Scientist: The target is ferritin from Nocardia, a member of a family known for storing iron. The site is a mostly helical surface with some adjoining loops, and the binder is a 70-residue minibinder with two helices.

The target sequence is: MTDSTLAEVFPVALRDQIRRGFTIAQQYLACAVYFDARRLPHLAAQCYRRHDRHRDNALRGVRHLLDRAIEVRIGGVDEPRSDLRSPRAAVEILLAAEQVFTGTAIALVDTARSQGDHLGEQFASWFLEEQQENVAALTTLLAVFDREEGTLFDIEEFVGRDMPGPGKSGPSGPEIAGAGKGI

The starting binder is: MEPSLREVFRELQRELQRDLNEILDRYPGSGGSSDGPDWDELFREIDELQEEFTRRFREFFRRRRERRRR

Co-folded model of the target and the binder:
């Protein structure tokens, strides 16, 4: 009906996205531990790395709000799925989580744009760029699982050769909360 | 008319899946042979594919930003 509620929607949406970021990081940690326990070290390392990446990216969202003097409330984290039935099922859960996270990142960009929030749009667009790589990486890994007639060793070899990651070096990402400054 | 971000991302995902399957169909797994797939060539093709989709996505954002200037 009116546009007056849109001024409050972007900060609320970003706080929700930060919470979702910590949640997906926990899902990666659960999967990393699963792979570690099954002696799949390259898959485990990839998941630990992506856990750290999602946690750091959530902290960049925290920094964005702090820099704008917007209240930051750290919400709860959803319990990750830890009853994983197979390595493929773990990757499938991660891909589904990344797809949901992408959908909310898209909504975040659209919210910032509709409000004329140029700083918010720039920040949220960076989130979505990260999501394109995250989804592409897991889509590739799942496709390798589905097309491999070989062993888990073959999949570990694929992942161990530095699975295609983010594209080329781009501009530095947004600042992370807590880096170099107290508060 | 510019497509929505949701439409762009969905189409990119669909195209990526299709192109990945085509690449992987040319590189079967160990398949009972002592010669595994050519990992260097497989990685090169996948890397090129991912770079193309990343570039297309970044270009879409660049065009959206430039539209605001006018």
């Amino acid at each position: 009906m009116t546009d007056s509620t849109l001024a409050e929607v972007f900060p609320v949406a970003l706080r929700d996205q930060i919470r979702r970021g910590f949640t997906i990081a926990q899902q990666y940690l659960a999967c990393a531990v699963y792979f570690d326990a099954r002696r799949l070290p390259h898959l485990a390392a990839q998941c630990y790395r992506r856990h750290d990446r999602h946690r750091d990216n959530a902290l960049r969202g925290v920094r964005h709000l702090l820099d704008r003097a917007i209240e930051v409330r750290i919400g709860g984290v959803d319990e990750p799925r830890s009853d994983l039935r197979s390595p493929r099922a773990a990757v499938e859960i991660l891909l589904a989580a990344e797809q949901v996270f992408t959908g909310t990142a898209i909504a975040l960009v659209d919210t910032a744009r509709s409000q004329g929030d140029h700083l918010g749009e720039q920040f949220a667009s960076w989130f979505l760029e990260e999501q394109q790589e995250n989804v592409a990486a897991l889509t590739t890994l799942l496709a390798v699982f589905d097309r491999e007639e070989g062993t888990l060793f073959d999949i570990e070899e694929f992942v161990g050769r530095d699975m295609p990651g983010p594209g080329k070096s781009g501009p530095s990402g947004p600042e992370i909360a807590g880096a170099g400054k107290g508060i | 008319m510019e497509p929505s971000l949701r439409e762009v991302f969905r189409e990119l995902q669909r195209e990526l899946q299709r192109d990945l399957n085509e690449i992987l169909d040319r590189y079967p797994g160990s398949g009972g042979s002592s010669d595994g797939p050519d990992w260097d060539e497989l990685f090169r093709e996948i890397d090129e594919l991912q770079e193309e989709f990343t570039r297309r996505f970044r270009e879409f954002f660049r065009r959206r930003r430039e539209r605001r200037r006018r």

Colleague: Structures and effects on binding alike are computed predictions, not measurements. Each trial is compared with the incumbent, the best design so far. Residues numbered up to 70 are the binder's, and all higher numbers here are the target's.

Scientist: The first trial is Phe9→Tyr, in helix 1, where the ring rests against the target's Thr102, Gln131, Gln132 and Val135. What happens?

Colleague: Predicted binding is essentially unchanged, so Phe9 stays. Tyrosine keeps Thr102 and reaches Ile106 but leaves the other partners. The hydroxyl seems to shift the ring without adding a hydrogen bond.

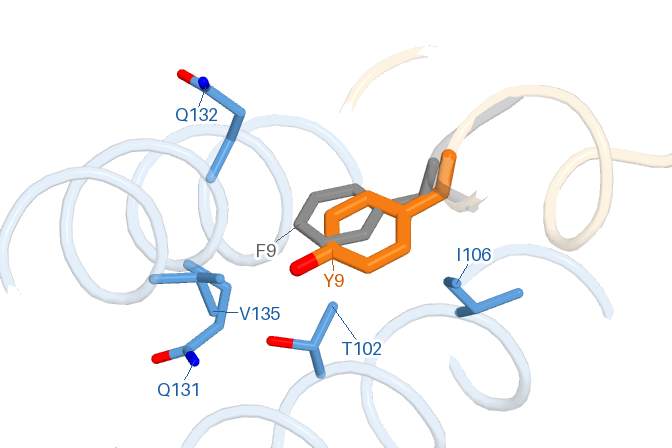
Phe9→Tyr is shown near Thr102, Ile106 and Val135, with the old side chain gray, the new one orange and target residues blue. These views use one predicted model apiece and draw its polar contacts as dashes; only those that persist from model to model count as bonds in the text.

Scientist: What about Phe9→Glu, putting a charge into that same patch?

Colleague: Predicted affinity is lower, and the change is dropped. No reliable binding arrangement emerges, so contacts cannot be read. Probably a carboxylate is costly to bury where a nonpolar ring lay.

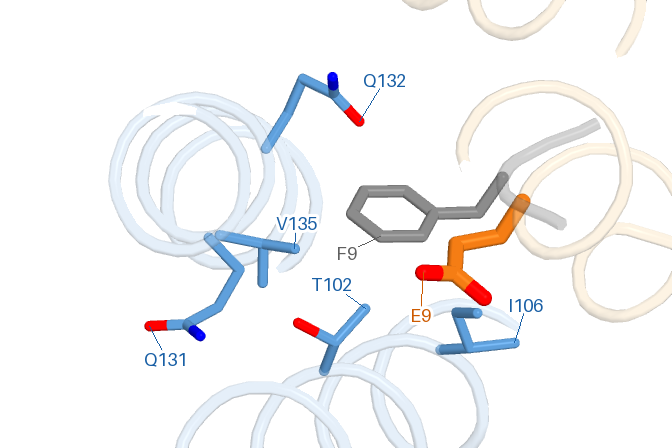
Phe9→Glu is shown with the target's Thr102, Ile106 and Val135.

Scientist: Arg64, late in helix 2, forms a salt bridge with the target's Asp110 and lies against the likewise positive Arg113. How does Arg64→Tyr fare?

Colleague: The modelled interface improves greatly, making this the incumbent. Tyr64 hydrogen-bonds to Asp110, packs against Arg113 and also bonds to it through the backbone. The likely gain is that a neutral ring engages both residues without the repulsion. Elsewhere, the binder's Gln13 gains a hydrogen bond to Gln99.

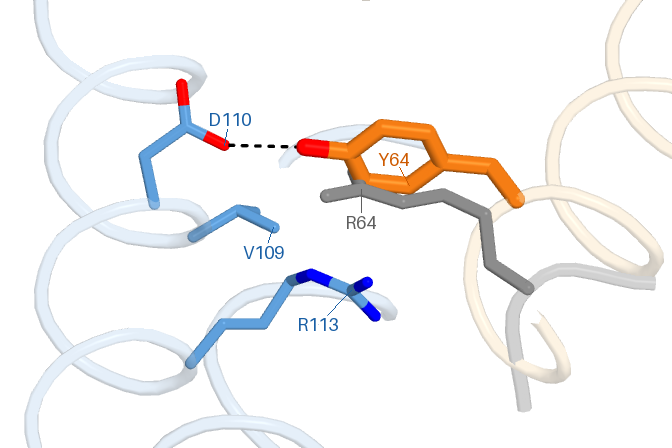
Arg64→Tyr is shown with the target's Val109, Asp110 and Arg113.

Scientist: Gln50, midway along helix 2, hydrogen-bonds to Thr140 and the Ala136 backbone, and touches Pro164. What does Gln50→Arg do?

Colleague: It is predicted to stabilize the complex and is carried forward. Arg50 lies against Thr140 and Pro164, with neither hydrogen bond. Its long side chain may cover this surface better, though the contacts do not clearly explain the gain.

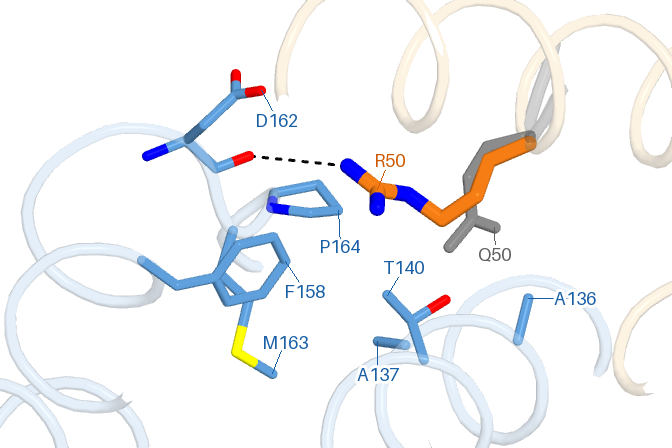
Gln50→Arg is shown with the target's Ala136, Thr140, Asp162 and Pro164.

Scientist: Gly36, in the loop between the helices, has no lasting target contact. And Gly36→Arg?

Colleague: That design is inferior by the score, so glycine stays. Arg36 finds no steady partner either, leaving the result unexplained locally. Losing glycine's flexibility could alter how the helices sit.

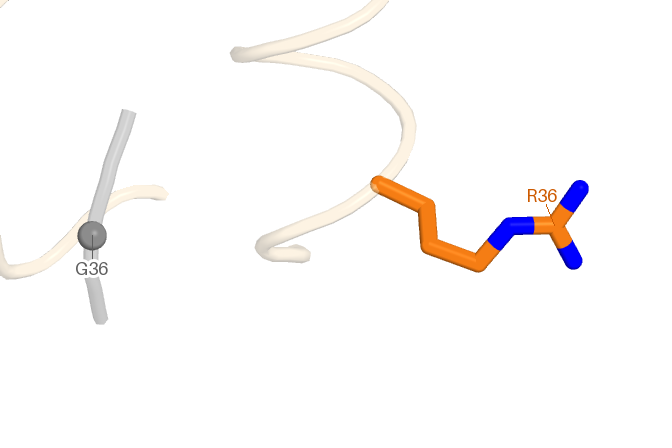
Gly36→Arg is shown with the old binder laid onto the new pose and no target residue near enough to draw.

Scientist: How does Phe9→Tyr do in this incumbent, where Phe9 touches Thr102, Gln132 and Val135?

Colleague: Here predicted binding is reduced, and the change is rejected. The ring again sits on Thr102 and Ile106, while neighboring Gln13 loses Gln99 and Val135. The same shift may cost more in this background.

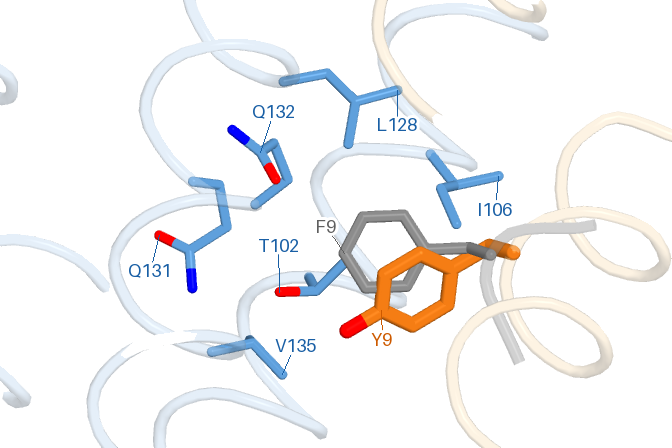
Phe9→Tyr is shown with the target's Thr102, Ile106, Gln132 and Val135.

Scientist: Now Ser33→Pro comes with Thr54→Asn. The loop serine has no steady partner, and Thr54 in helix 2 hydrogen-bonds to Gln132.

Colleague: The modelled interface deteriorates, and neither is kept. Pro33 touches Asp154 and Asn54 retains the Gln132 bond, but helix 1 loses contacts with Gly103, Gln99 and Val144. Proline may constrain the loop awkwardly, though the two effects cannot be separated.

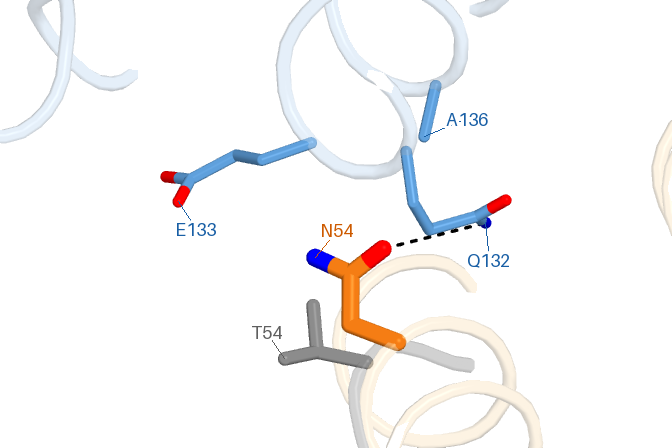
Thr54→Asn is shown with the target's Gln132, Glu133 and Ala136.

Scientist: Phe61 in helix 2 covers Val109, Ser125, Leu128 and Glu129. What comes of Phe61→Leu?

Colleague: Predicted affinity is about the same, and Phe61 remains. Leucine reaches only Leu128 and Glu129, which suggests a smaller hydrophobic side chain can supply the packing that matters here.

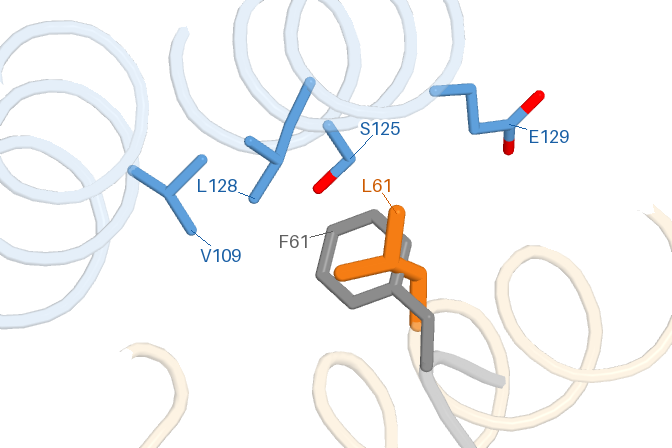
Phe61→Leu is shown with the target's Val109, Ser125, Leu128 and Glu129.

Scientist: Take Gln13→Arg with Arg50→Phe. Gln13 in helix 1 hydrogen-bonds to Gln99 and Thr139 and touches Val135, while Arg50 rests on Thr140 and Pro164.

Colleague: The pair is predicted to destabilize the complex severely and is discarded. The binder has no dependable placement to inspect. Arginine might crowd the space glutamine fitted, or a rigid ring might not suit position 50, and either could be responsible.

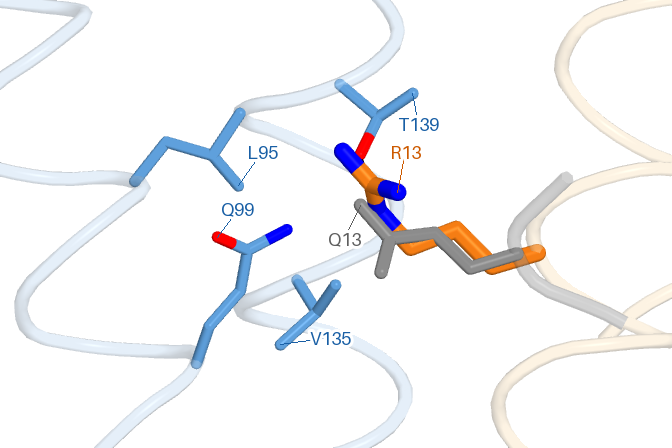
Gln13→Arg is shown with the target's Gln99, Val135 and Thr139.

Scientist: What about Phe43→Trp plus Phe57→Glu, both in helix 2? Phe43 meets Phe158, Arg161 and Asp162, and Phe57 meets Leu128, Glu129 and Gln132.

Colleague: Predicted binding is reduced, so both phenylalanines stay. Trp43 keeps Phe158 and Asp162 and trades Arg161 for Val144. Glu57 loses Leu128 and puts a negative charge beside Glu129. That repulsion is a plausible cause, but tryptophan may contribute too.

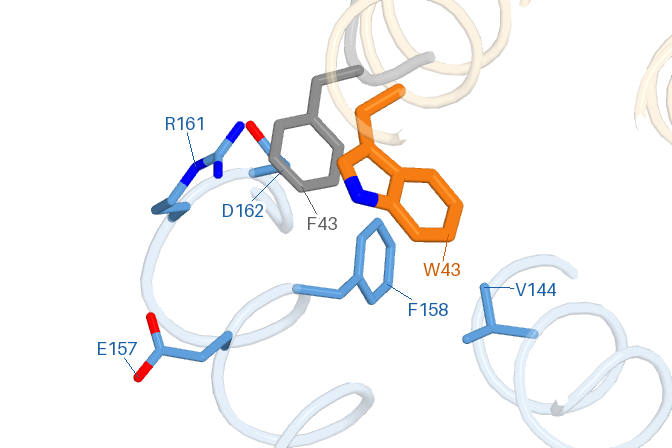
Phe43→Trp is shown with the target's Val144, Phe158, Arg161 and Asp162.

Scientist: Another pair is Leu42→Phe and Thr54→Asn. Leu42, early in helix 2, only grazes Arg147, and Thr54 has its hydrogen bond to Gln132.

Colleague: This design is superior by the score and becomes the incumbent with both changes. Phe42 packs against Val144 and Arg147, while Asn54 gives up the bond and rests against Glu133. The larger ring plausibly fills space that leucine left open, but neither change appears alone, so the credit belongs to the pair.

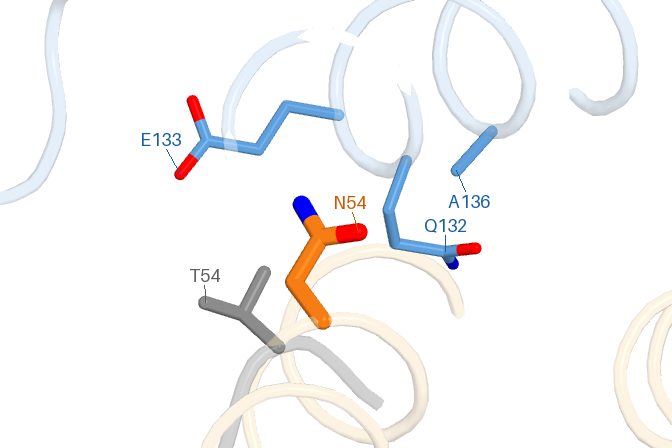
Thr54→Asn is shown beside the target's Gln132, Glu133 and Ala136.

Scientist: Gly36 still has no steady partner. What does Gly36→Arg do in this background?

Colleague: Predicted binding is much as before, and glycine is retained. Arg36 now forms a salt bridge with Glu157. An exposed ion pair may gain too little to outweigh restraining a flexible loop.

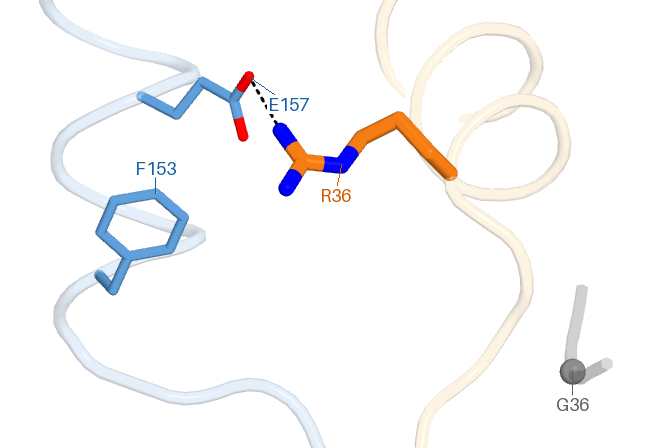
Gly36→Arg is shown near the target's Phe153 and Glu157, with the old binder laid onto the new pose.

Scientist: Leu16 in helix 1 sits against Ala136 and Thr139. How does Leu16→Phe turn out?

Colleague: Predicted affinity is far lower, so Leu16 stays. Phenylalanine touches the same residues, but along the binder Gln13 loses its Thr139 bond, Leu24 loses Asp146 and Tyr27 loses Arg147. I infer that the ring is too bulky and displaces helix 1.

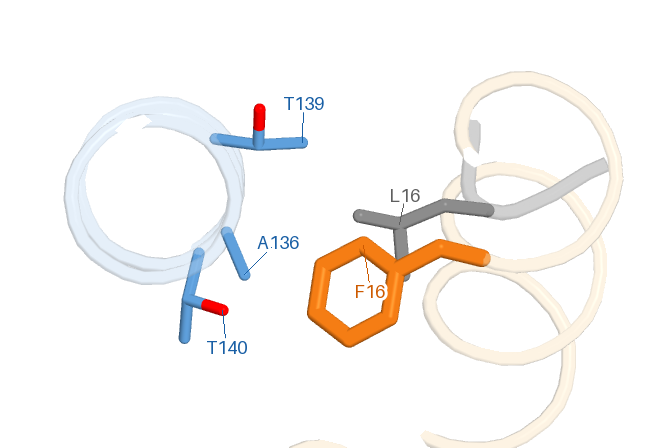
Leu16→Phe is shown with the target's Ala136, Thr139 and Thr140.

Scientist: Consider Arg50→Lys with Phe61→Leu. Arg50 now spans Ala136, Ala137, Thr140 and Pro164, and Phe61 still covers Val109, Ser125, Leu128 and Glu129.

Colleague: Together they are predicted to destabilize the complex, and are dropped. Lys50 swaps that packing for a salt bridge with Asp162, and Leu61 keeps only Leu128 and Glu129. Leu61 alone was neutral in an earlier incumbent, so suspicion falls on lysine. Position 50 may need surface coverage more than charge.

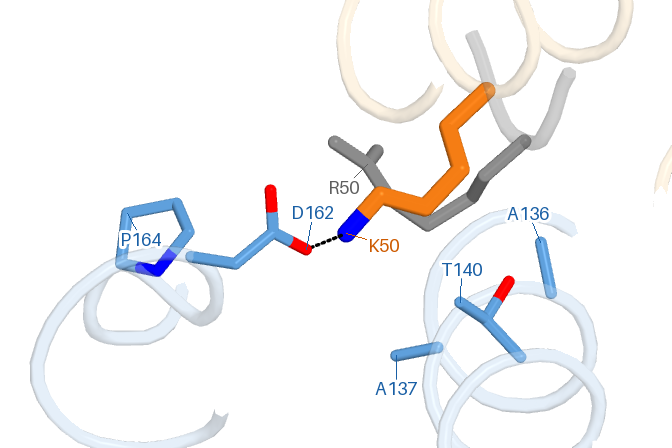
Arg50→Lys is shown with the target's Ala136, Thr140, Asp162 and Pro164.

Scientist: Arg6, near the start of helix 1, hydrogen-bonds to the Gly103 backbone. What follows from Arg6→Ala?

Colleague: The modelled interface holds about level, and the incumbent stands. Ala6 merely brushes Ile106. The lost bond probably contributes little, as is common at an interface's edge, where water competes.

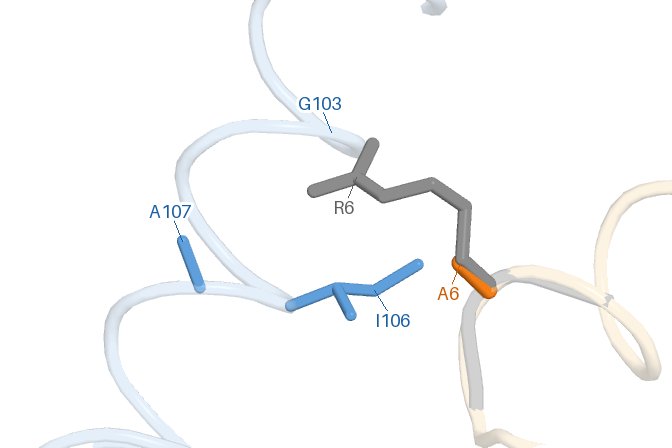
Arg6→Ala is shown with the target's Gly103, Ile106 and Ala107.

Scientist: And Phe9→Tyr combined with Gly36→Arg? Phe9 now touches Thr102, Ile106, Gln132 and Val135, while Gly36 has no steady contact.

Colleague: Predicted binding is effectively unchanged, and neither is adopted. Tyr9 keeps only Thr102 and Ile106, and Arg36 forms salt bridges with Asp154 and Glu157. The effects could cancel, or both could be small.

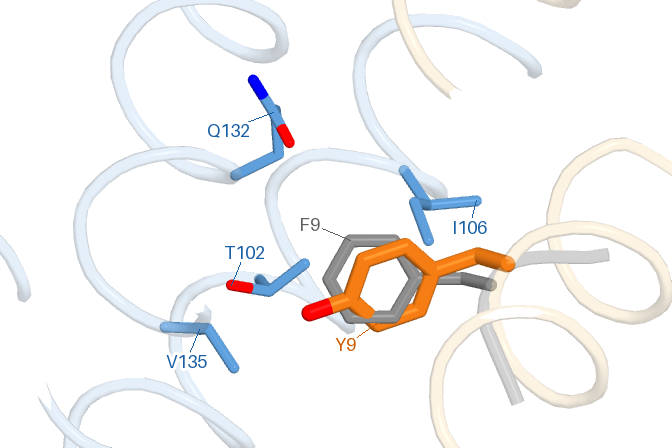
Phe9→Tyr is shown beside the target's Thr102, Ile106, Gln132 and Val135.

Scientist: What of Ile46→Leu with Phe61→Leu? Ile46 in helix 2 lies against Thr140 and Phe158, and Phe61 has its patch from Val109 to Glu129.

Colleague: The two designs are comparable by the score, so the incumbent stays. Leu46 shifts to Ala143, and Leu61 again holds Leu128 and Glu129. These positions seem to tolerate some reshaping when they remain hydrophobic.

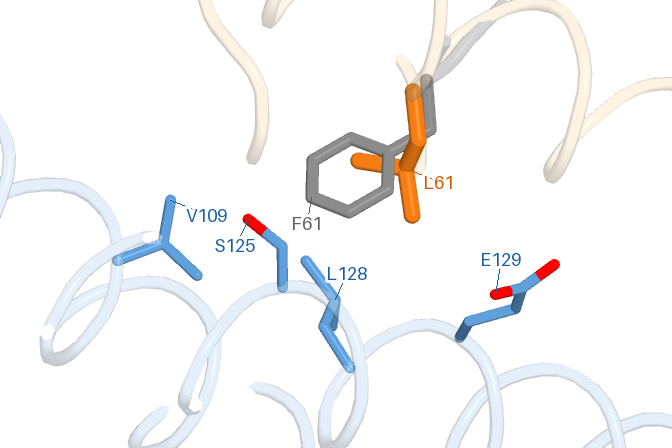
Phe61→Leu is shown beside the target's Val109, Ser125, Leu128 and Glu129.

Scientist: Arg70, at the binder's C-terminus, has no persistent target contact. What does Arg70→Ser do?

Colleague: Predicted affinity scarcely moves, and Arg70 is kept. Serine finds no partner either, and Arg69 loses contact with Arg113. The tail's tip probably matters little.

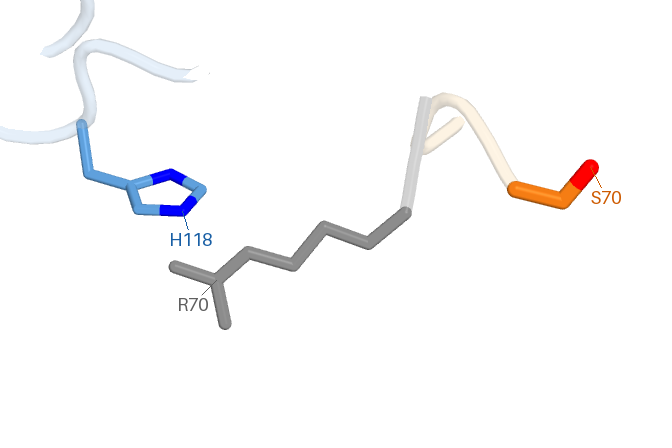
Arg70→Ser is shown with the target's His118.

Scientist: Which design is best overall?

Colleague: The one carrying Leu42→Phe, Gln50→Arg, Thr54→Asn and Arg64→Tyr. Its predicted binding is greatly improved over the start, and its interface is modelled with confidence.

Its sequence is: MEPSLREVFRELQRELQRDLNEILDRYPGSGGSSDGPDWDEFFREIDELREEFNRRFREFFRRYRERRRR

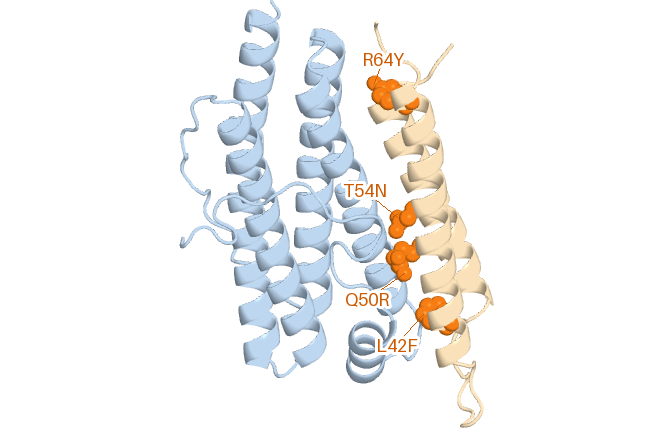
The whole final complex is shown with the target pale blue, the binder pale orange and side chains that differ from the start as orange spheres.

Scientist: So what does this target want from a binder?

Colleague: The predictions favor two helices presenting well-fitted, mostly nonpolar side chains. On helix 1, that means phenylalanine at 9 against Thr102, Ile106 and Val135, and leucine at 16 against Ala136 and Thr139. Leu5, Gln13, Leu20 and Leu24 extend that face, though none is varied alone.

On helix 2, they favor tyrosine at 64 beside Asp110 and Arg113, arginine at 50 lying across Thr140 and Pro164, and Phe42 against Val144 and Arg147, together with Asn54. Phe43 and Phe57 cover Phe158 and Leu128, while 46 and 61 appear to accept leucine. Arg6 and Arg70 look dispensable, and salt bridges from position 36 bring no predicted gain.

The predictions argue against an acid at 9, a bulky ring at 16 and a positive charge at 64 next to Arg113. More tentatively, since these come with other changes, they disfavor an acid at 57, lysine or phenylalanine at 50, arginine at 13 and proline at 33.